# Shaping a minibinder for ribosomal protein uS8

The target is small ribosomal subunit protein uS8 from Erythrobacter litoralis: MAMTDPLGDMLTRIRNGQQAKKDSVLSPASKLRANVLEVLQREGYIRGYSEDASGKHAALRIELKYFEGEPAIKHVARVSKPGRRIYSGSKELPTVRNGLGITIVSTPKGVLSDNEARTQNVGGEVLAEVF

The starting design is a helical minibinder of 67 residues: DEEEDERLAEAPARQFVDEARRRGDPELIREIRRDFREMLARWRRRGRRFREFPEFREFRERYRRRQ

Co-folded model of the target and the binder:
């Protein structure tokens, strides 16, 4: 049975794993999910991720990040959902936590943070917000 | 009040991000955001009033000179 929102599922696993103080969580793999993890990693929200081929289906192992036991991610939420897509131009990207958080945007130039999308002057589908 | 302390910490960080954006320095923006998150996480773990938290003073000084 296919998931209704595969990206949302991954973000929920990350949120729940952080709350449980886990070292890592698993998510079913996809190109989109991996691209979102790349943004999270370079912005410092996770330690990294790797492909996990040990099971029946390809998965992503996501290494969760903490500072002295406190989660690096305080908040993560889906913005654009399969039933209601949200798009933005580069100059109209939503502000998260007064500019101290990020949005993750799917653009023609790749999956980017809000700051990266502004710098490259591209907009797209606003996938998630994080802080 | 934890919410008030977070707002007091956010104001300088927001100013630093705004200045870095005005200069067109995206790597500085990333650095400020990361450092702020690390500082805030450590403060939340330690539970002290924010004005008494030395990492906040260090954060402000670090980016005040670079602006």
């Amino acid at each position: 049975m296919a998931m209704t929102d595969p990206l949302g599922d991954m973000l929920t696993r990350i949120r729940n794993g952080q709350q449980a103080k886990k070292d890592s969580v698993l998510s079913p793999a996809s190109k989109l999910r991996a691209n979102v993890l790349e943004v999270l990693q370079r912005e410092g929200y996770i330690r990294g991720y790797s492909e996990d081929a040990s099971g029946k289906h390809a998965a992503l192992r996501i290494e969760l990040k903490y500072f002295e036991g406190e989660p690096a991610i305080k908040h993560v939420a889906r913005v654009s959902k399969p039933g209601r897509r949200i798009y933005s131009g580069s100059k109209e990207l939503p502000t998260v936590r007064n500019g101290l958080g990020i949005t993750i945007v799917s653009t023609p130039k790749g999956v980017l943070s809000d700051n990266e999308a502004r710098t490259q002057n591209v907009g797209g589908e606003v996938l998630a917000e994080v802080f | 009040d934890e919410e008030e302390d977070e707002r007091l910490a956010e104001a300088p960080a927001r100013q630093f991000v705004d200045e870095a954006r005005r200069r067109g320095d995206p790597e500085l923006i990333r650095e400020i955001r990361r450092d702020f998150r690390e500082m805030l996480a450590r403060w939340r773990r330690r539970g002290r009033r924010f004005r008494e938290f030395p990492e906040f003073r260090e954060f402000r000084e670090r980016y005040r000179r670079r602006q």

The binder's first helix lies along a target loop bearing Arg97, Asn98 and Leu100. Its second helix runs from the target's Asn115 and Glu116, past Glu43 and Tyr45, to a loop bearing Phe67 and Glu68. Nothing here is measured in a lab: every structure and outcome comes from computational prediction.

## Round 1

What does R14S do to the starting design? The modelled interface improves, and the swap is kept. On the binder's first helix, Arg14 rests against target Asn98. Serine preserves that contact and adds a hydrogen bond to the Asn98 backbone. A short polar side chain probably fits this close approach more easily than a long, charged one.

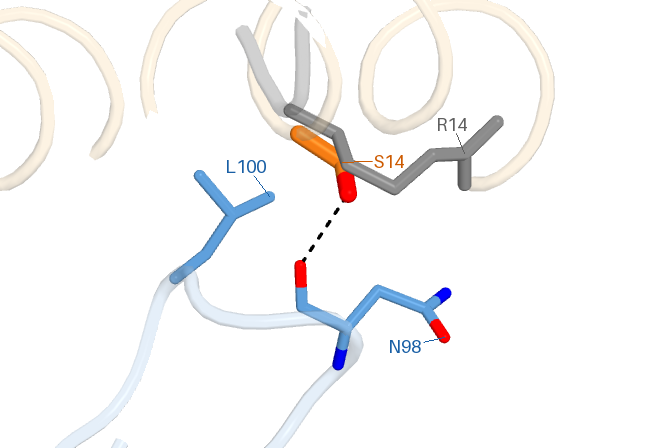
R14S beside target Asn98 and Leu100, with the old side chain in gray, the new in orange and target residues in blue. These views use one predicted model apiece and draw its polar contacts as dashes; some don't hold up in repeat predictions, and the text doesn't count them.

## Round 2

How does E10H+I29H+R37M compare with the best design so far? It is a far poorer predicted binder and is dropped. Binder His10 lacks glutamate's salt bridge to target Arg97. Met37 still touches target Tyr45, but loses arginine's hydrogen bonds to that residue and the Glu43 backbone. Binder His29 gains a hydrogen bond to the target's Gly99 backbone, while Ser14 lets go of Asn98. The polar losses plausibly outweigh the gain, though no swap is tested alone.

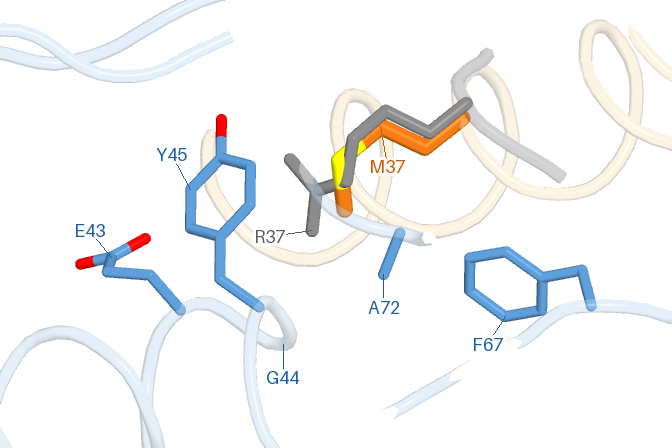
R37M among target Glu43, Gly44, Tyr45, Phe67 and Ala72.

## Round 3

What would you expect from L8F+P26L+R60L? The modelled interface deteriorates, so the swaps are discarded. Binder Leu26 lies against target Asn115, Glu116 and Thr119, where Pro26 made a backbone hydrogen bond to Asn115. Binder Arg33 also loses touch with target Ile102. Positions 8 and 60 have no lasting target contact, but might matter through the binder's fold.

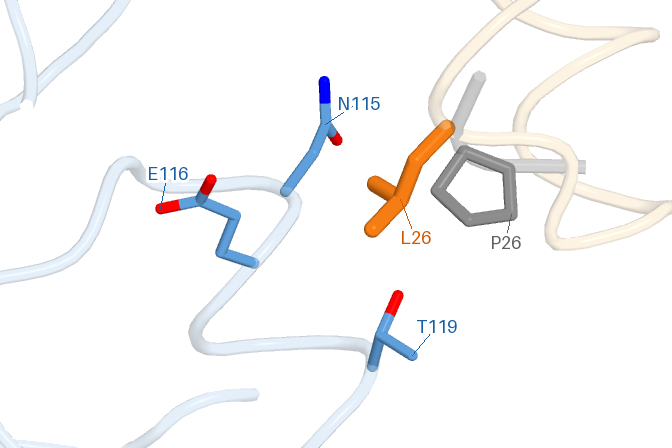
P26L beside target Asn115, Glu116 and Thr119.

## Round 4

And S14F+R21E+E38W? This is a much poorer predicted binder, and it is set aside. It cannot be placed reliably on the target, so its contacts are unknown. Bulky rings may crowd the places where binder Ser14 met target Asn98 and binder Glu38 met target Phe67, but that is conjecture.

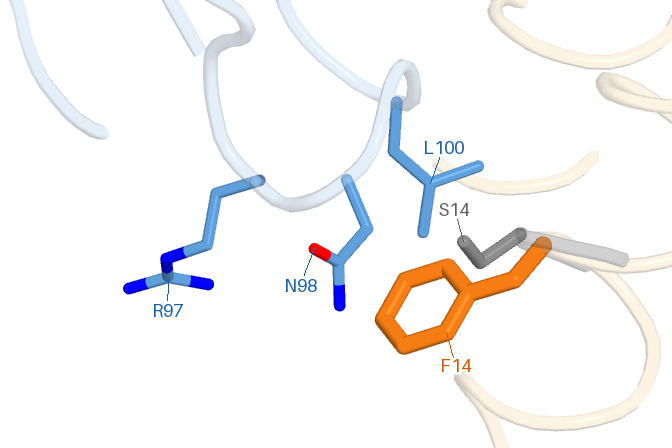
S14F with target Arg97, Asn98 and Leu100.

## Round 5

What happens with R46S alone? The modelled interface deteriorates sharply, and Arg46 stays. Neither side chain holds a steady target contact from this spot on the binder's second helix, yet the binder shifts on the target. Direct contacts do not explain the result.

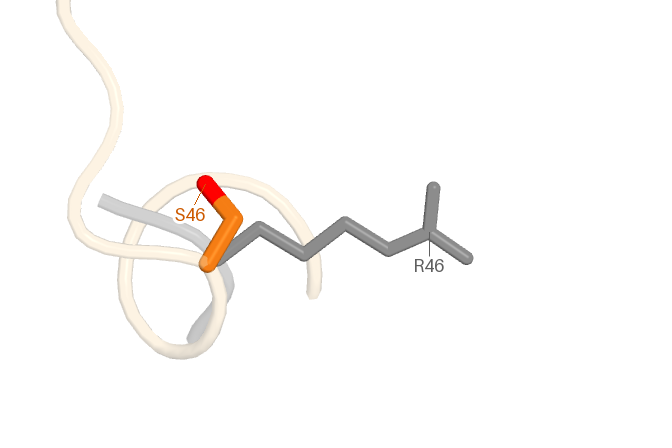
R46S, with no target residue near enough to draw.

## Round 6

Where does V17A+R44K+R45L lead? To a poorer predicted binder, which is not kept. Binder Ala17 grazes target Gly99 and Leu100 as valine did, and Lys44 leaves a positive charge near target Lys74. Leu45 still touches target Glu68 but no longer offers it an opposite charge. That may contribute, though the contacts change too little to settle it.

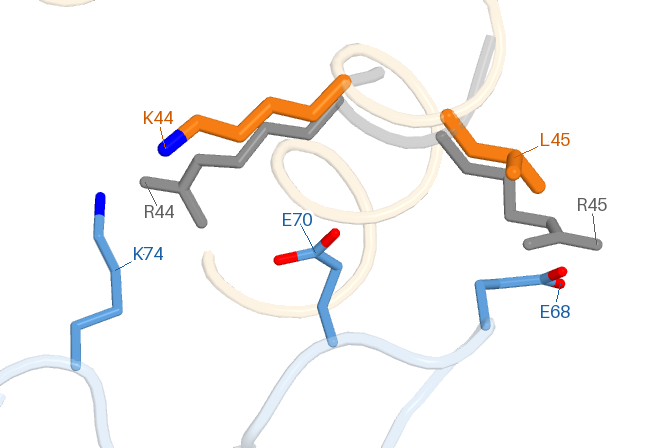
R44K+R45L near target Glu68, Glu70 and Lys74.

## Round 7

How about V17E+P26S+E38V? The modelled interface deteriorates greatly, and none of the swaps survives. No dependable arrangement of the complex emerges. Binder Glu17 could bring a charge too near the target's hydrophobic Leu100, but the other swaps alter residues that met target Asn115 and Phe67, so the cause stays open.

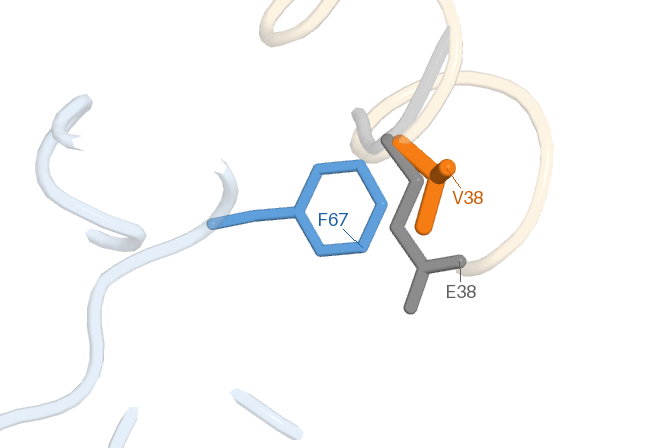
E38V near target Phe67, with the variant overlaid on the earlier design's pose.

## Round 8

What comes of E10S+S14V+R21E? The design is a poorer predicted binder and is left behind. Binder Glu21 forms a salt bridge with target Arg118, where like charges faced each other before. However, Ser10 loses the bridge to target Arg97, and Val14, though touching target Asn98 and Leu100, lacks serine's hydrogen bond. These losses may mask a useful charge pairing.

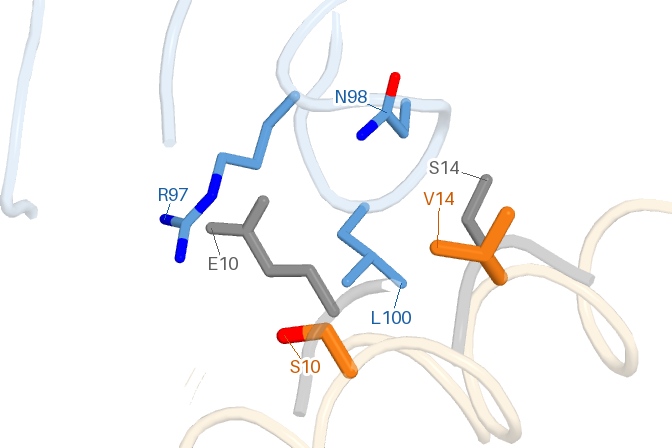
S14V+E10S beside target Arg97, Asn98 and Leu100.

## Round 9

Which way does E6L+R21E+P26L go? The modelled interface improves, making this the best design so far. Binder Glu21 pairs with target Arg118 and hydrogen bonds to Asn115, while Leu26 settles against target Asn115 and Glu116. Leu6 gives up glutamate's salt bridges to target Lys74 and Arg97. Binder Arg33 switches its salt bridge from target Asp114 to Glu43 and gains a hydrogen bond to Asn115.

Turning repulsion into attraction at Arg118 is a plausible benefit. Still, R21E and P26L have both appeared in losing combinations, so the credit belongs to the set.

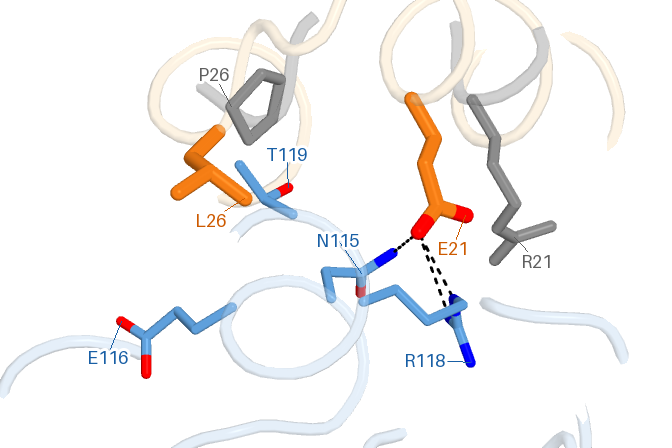
P26L+R21E with target Asn115, Glu116, Arg118 and Thr119.

## Round 10

What is the effect of R33N? It gives a far poorer predicted binder, so Arg33 remains. From the binder's second helix, arginine bridges to target Glu43, lies against Leu100, and hydrogen bonds to Asn115 and the backbones of Gly99 and Gly101. Asparagine retains only the Gly99 and Leu100 contacts. It apparently lacks the reach and charge to tie these parts of the target together.

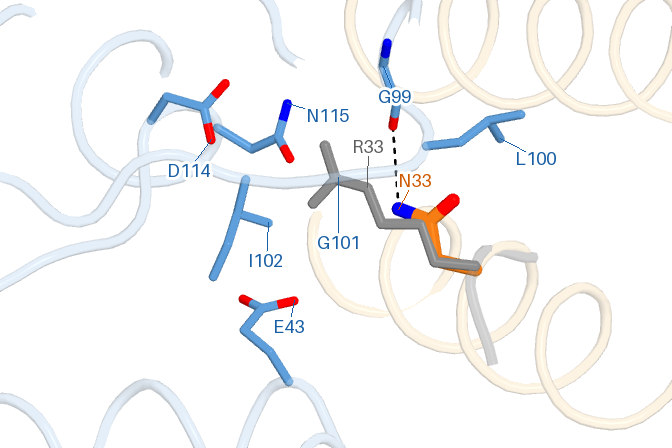
R33N among target Glu43, Gly99, Leu100, Gly101 and Asn115.

## Round 11

How does S14E+E21R+R42I fare? The modelled interface deteriorates, and the set is dropped. Binder Arg21 again faces the positive target Arg118, without glutamate's salt bridge or its hydrogen bond to Asn115. Glu14 hydrogen bonds to target Asn98, though no longer to its backbone, and Ile42 adds contact with target Phe67. The charge reversal is a likely contributor, but it is not isolated.

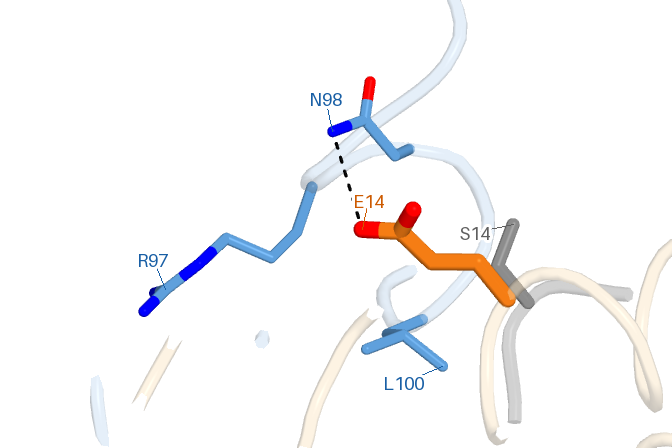
S14E beside target Arg97, Asn98 and Leu100.

## Round 12

What would you guess for E3A+E19N+M39L? It is a better predicted binder, and all three swaps carry forward. Binder positions 3 and 19 lie on the first helix and 39 on the second, and none keeps contact with the target before or after. The contacts offer no explanation, although an effect on the binder's fold or overall charge is possible.

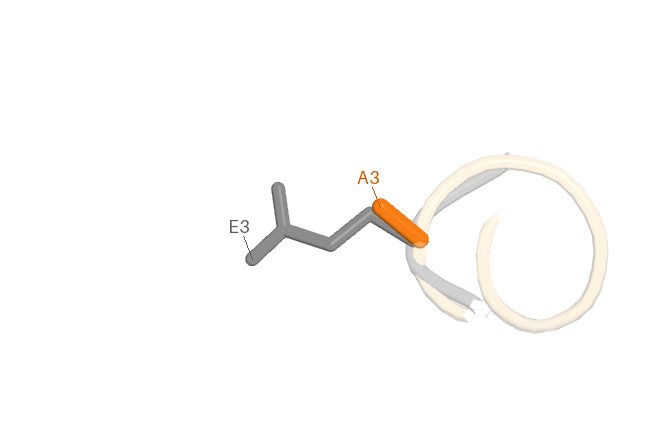
E3A, with no target residue within drawing distance.

## Round 13

What follows from E10R+L26K+E38R? The modelled interface deteriorates severely, and the swaps are rejected. The binder's placement becomes too uncertain to read contacts from it. Arg10 would set a positive charge against target Arg97, the former partner of Glu10, so repulsion is one possibility. The other swaps add positive charge where the binder had touched target Asn115 and Phe67.

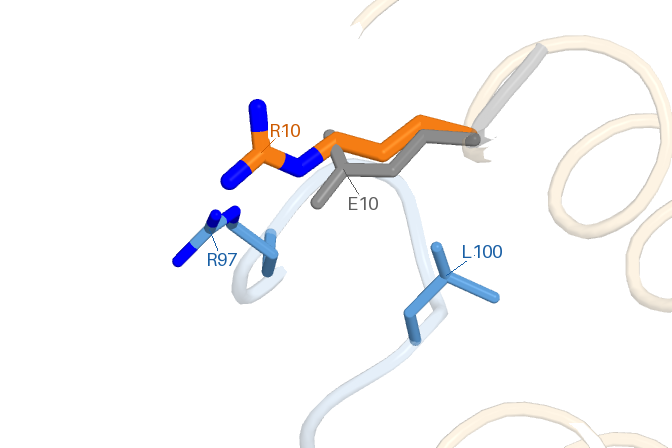
E10R near target Arg97 and Leu100, with the variant superimposed on the earlier design's pose.

## Round 14

And if we make V17I+E21R+I29V? The result is a poorer predicted binder, which is not retained. The larger binder Ile17 reaches target Gly99 and Leu100 more fully, while the smaller Val29 only brushes target Asn115. Arg21 once more replaces the salt bridge to target Arg118 with neighbouring like charges. As in round 11, this suggests that an acid suits position 21.

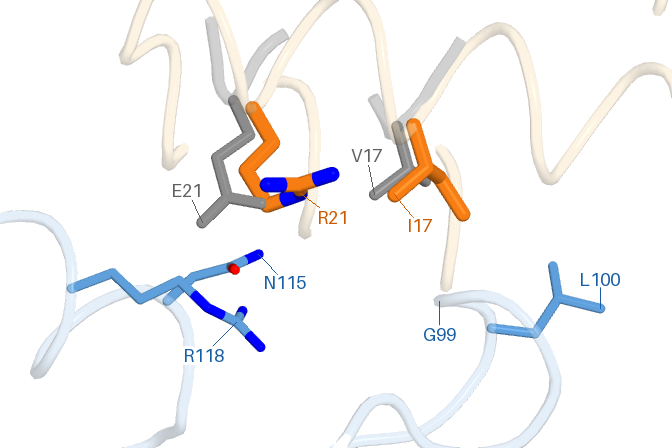
E21R+V17I with target Gly99, Leu100, Asn115 and Arg118.

## Round 15

How does the design respond to S14Q+E21D+R30Q? Its modelled interface deteriorates steeply, and the best design so far stands. Binder Asp21 preserves the links to target Asn115 and Arg118. Gln30 hydrogen bonds to target Glu43 but forfeits arginine's salt bridges to Glu43 and Glu116, and Gln14 loses the hydrogen bond to the target's Asn98 backbone. Positions 30 and 14 therefore seem the likelier sources of harm.

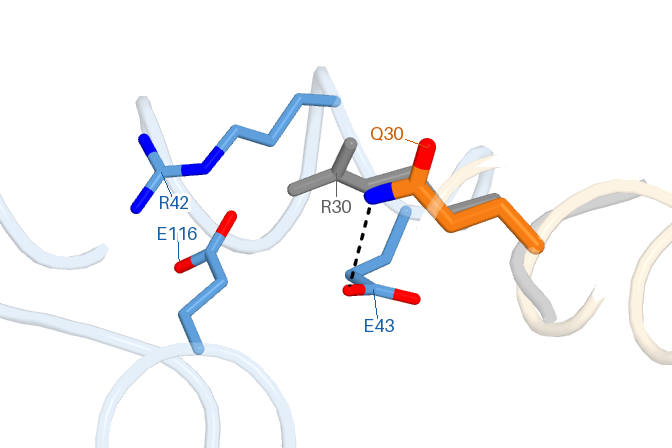
R30Q beside target Arg42, Glu43 and Glu116.

## Round 16

What does D1G+I29V+F50M bring? A better predicted binder, and the swaps are kept. Binder positions 1 and 50 sit in loops without lasting target contact, and Val29 touches target Asn115 more lightly than isoleucine did. Meanwhile, binder Glu21 comes to rest against Asn115, and binder Ala41 against target Glu68. The smaller valine may let its neighbours settle, but it also appears in the losing set of round 14, so its own contribution is unknown.

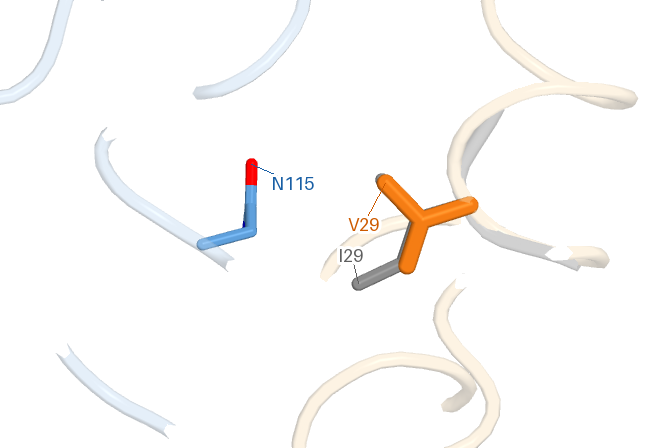
I29V beside target Asn115.

## What this target wants from a binder

The best design overall comes from round 16: GEAEDLRLAEAPASQFVDNAERRGDLELVREIRRDFRELLARWRRRGRRMREFPEFREFRERYRRRQ

It carries D1G+E3A+E6L+R14S+E19N+R21E+P26L+I29V+M39L+F50M. It is a far better predicted binder than the starting design, and its interface is modelled with confidence.

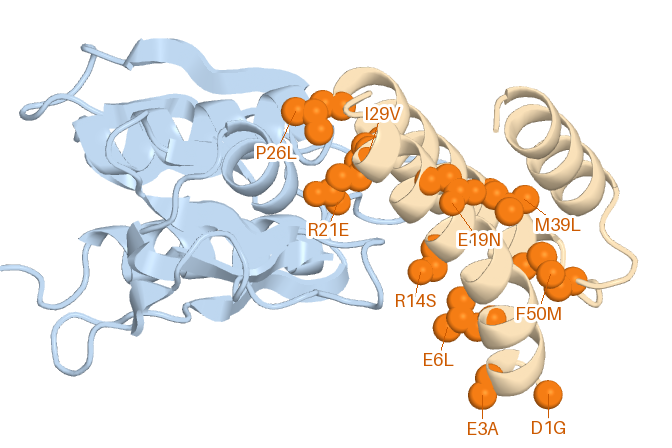
The whole final complex, with the target in pale blue, the binder in pale orange and side chains that differ from the start as orange spheres.

The clearest preferences come from single swaps. The predictions favor arginine at binder position 33, reaching target Glu43, Asn115 and the backbone around Leu100. They favor serine at position 14, small and able to hydrogen bond to the target's Asn98 backbone. They also favor keeping binder Arg46, for reasons the contacts do not reveal.

Less certainly, the combined swaps point to complementary charges: binder Glu10 against target Arg97, binder Glu21 against target Arg118, and binder Arg30 between target Glu43 and Glu116. The favored design also keeps Arg37 hydrogen bonded to target Tyr45 and the Glu43 backbone, and Arg45 paired with target Glu68. Nonpolar side chains fill in around these, with binder Ala13 and Phe36 on target Leu100, Ala41 on target Phe67, and Leu26 on the target helix bearing Asn115.

The predictions argue against shortening binder Arg33 and, more tentatively, against positive charge at positions 10 and 21, larger side chains at 14, and neutral replacements at 30 and 37. They also favor checking swaps away from the interface, since residues with no steady target contact can move the outcome in either direction.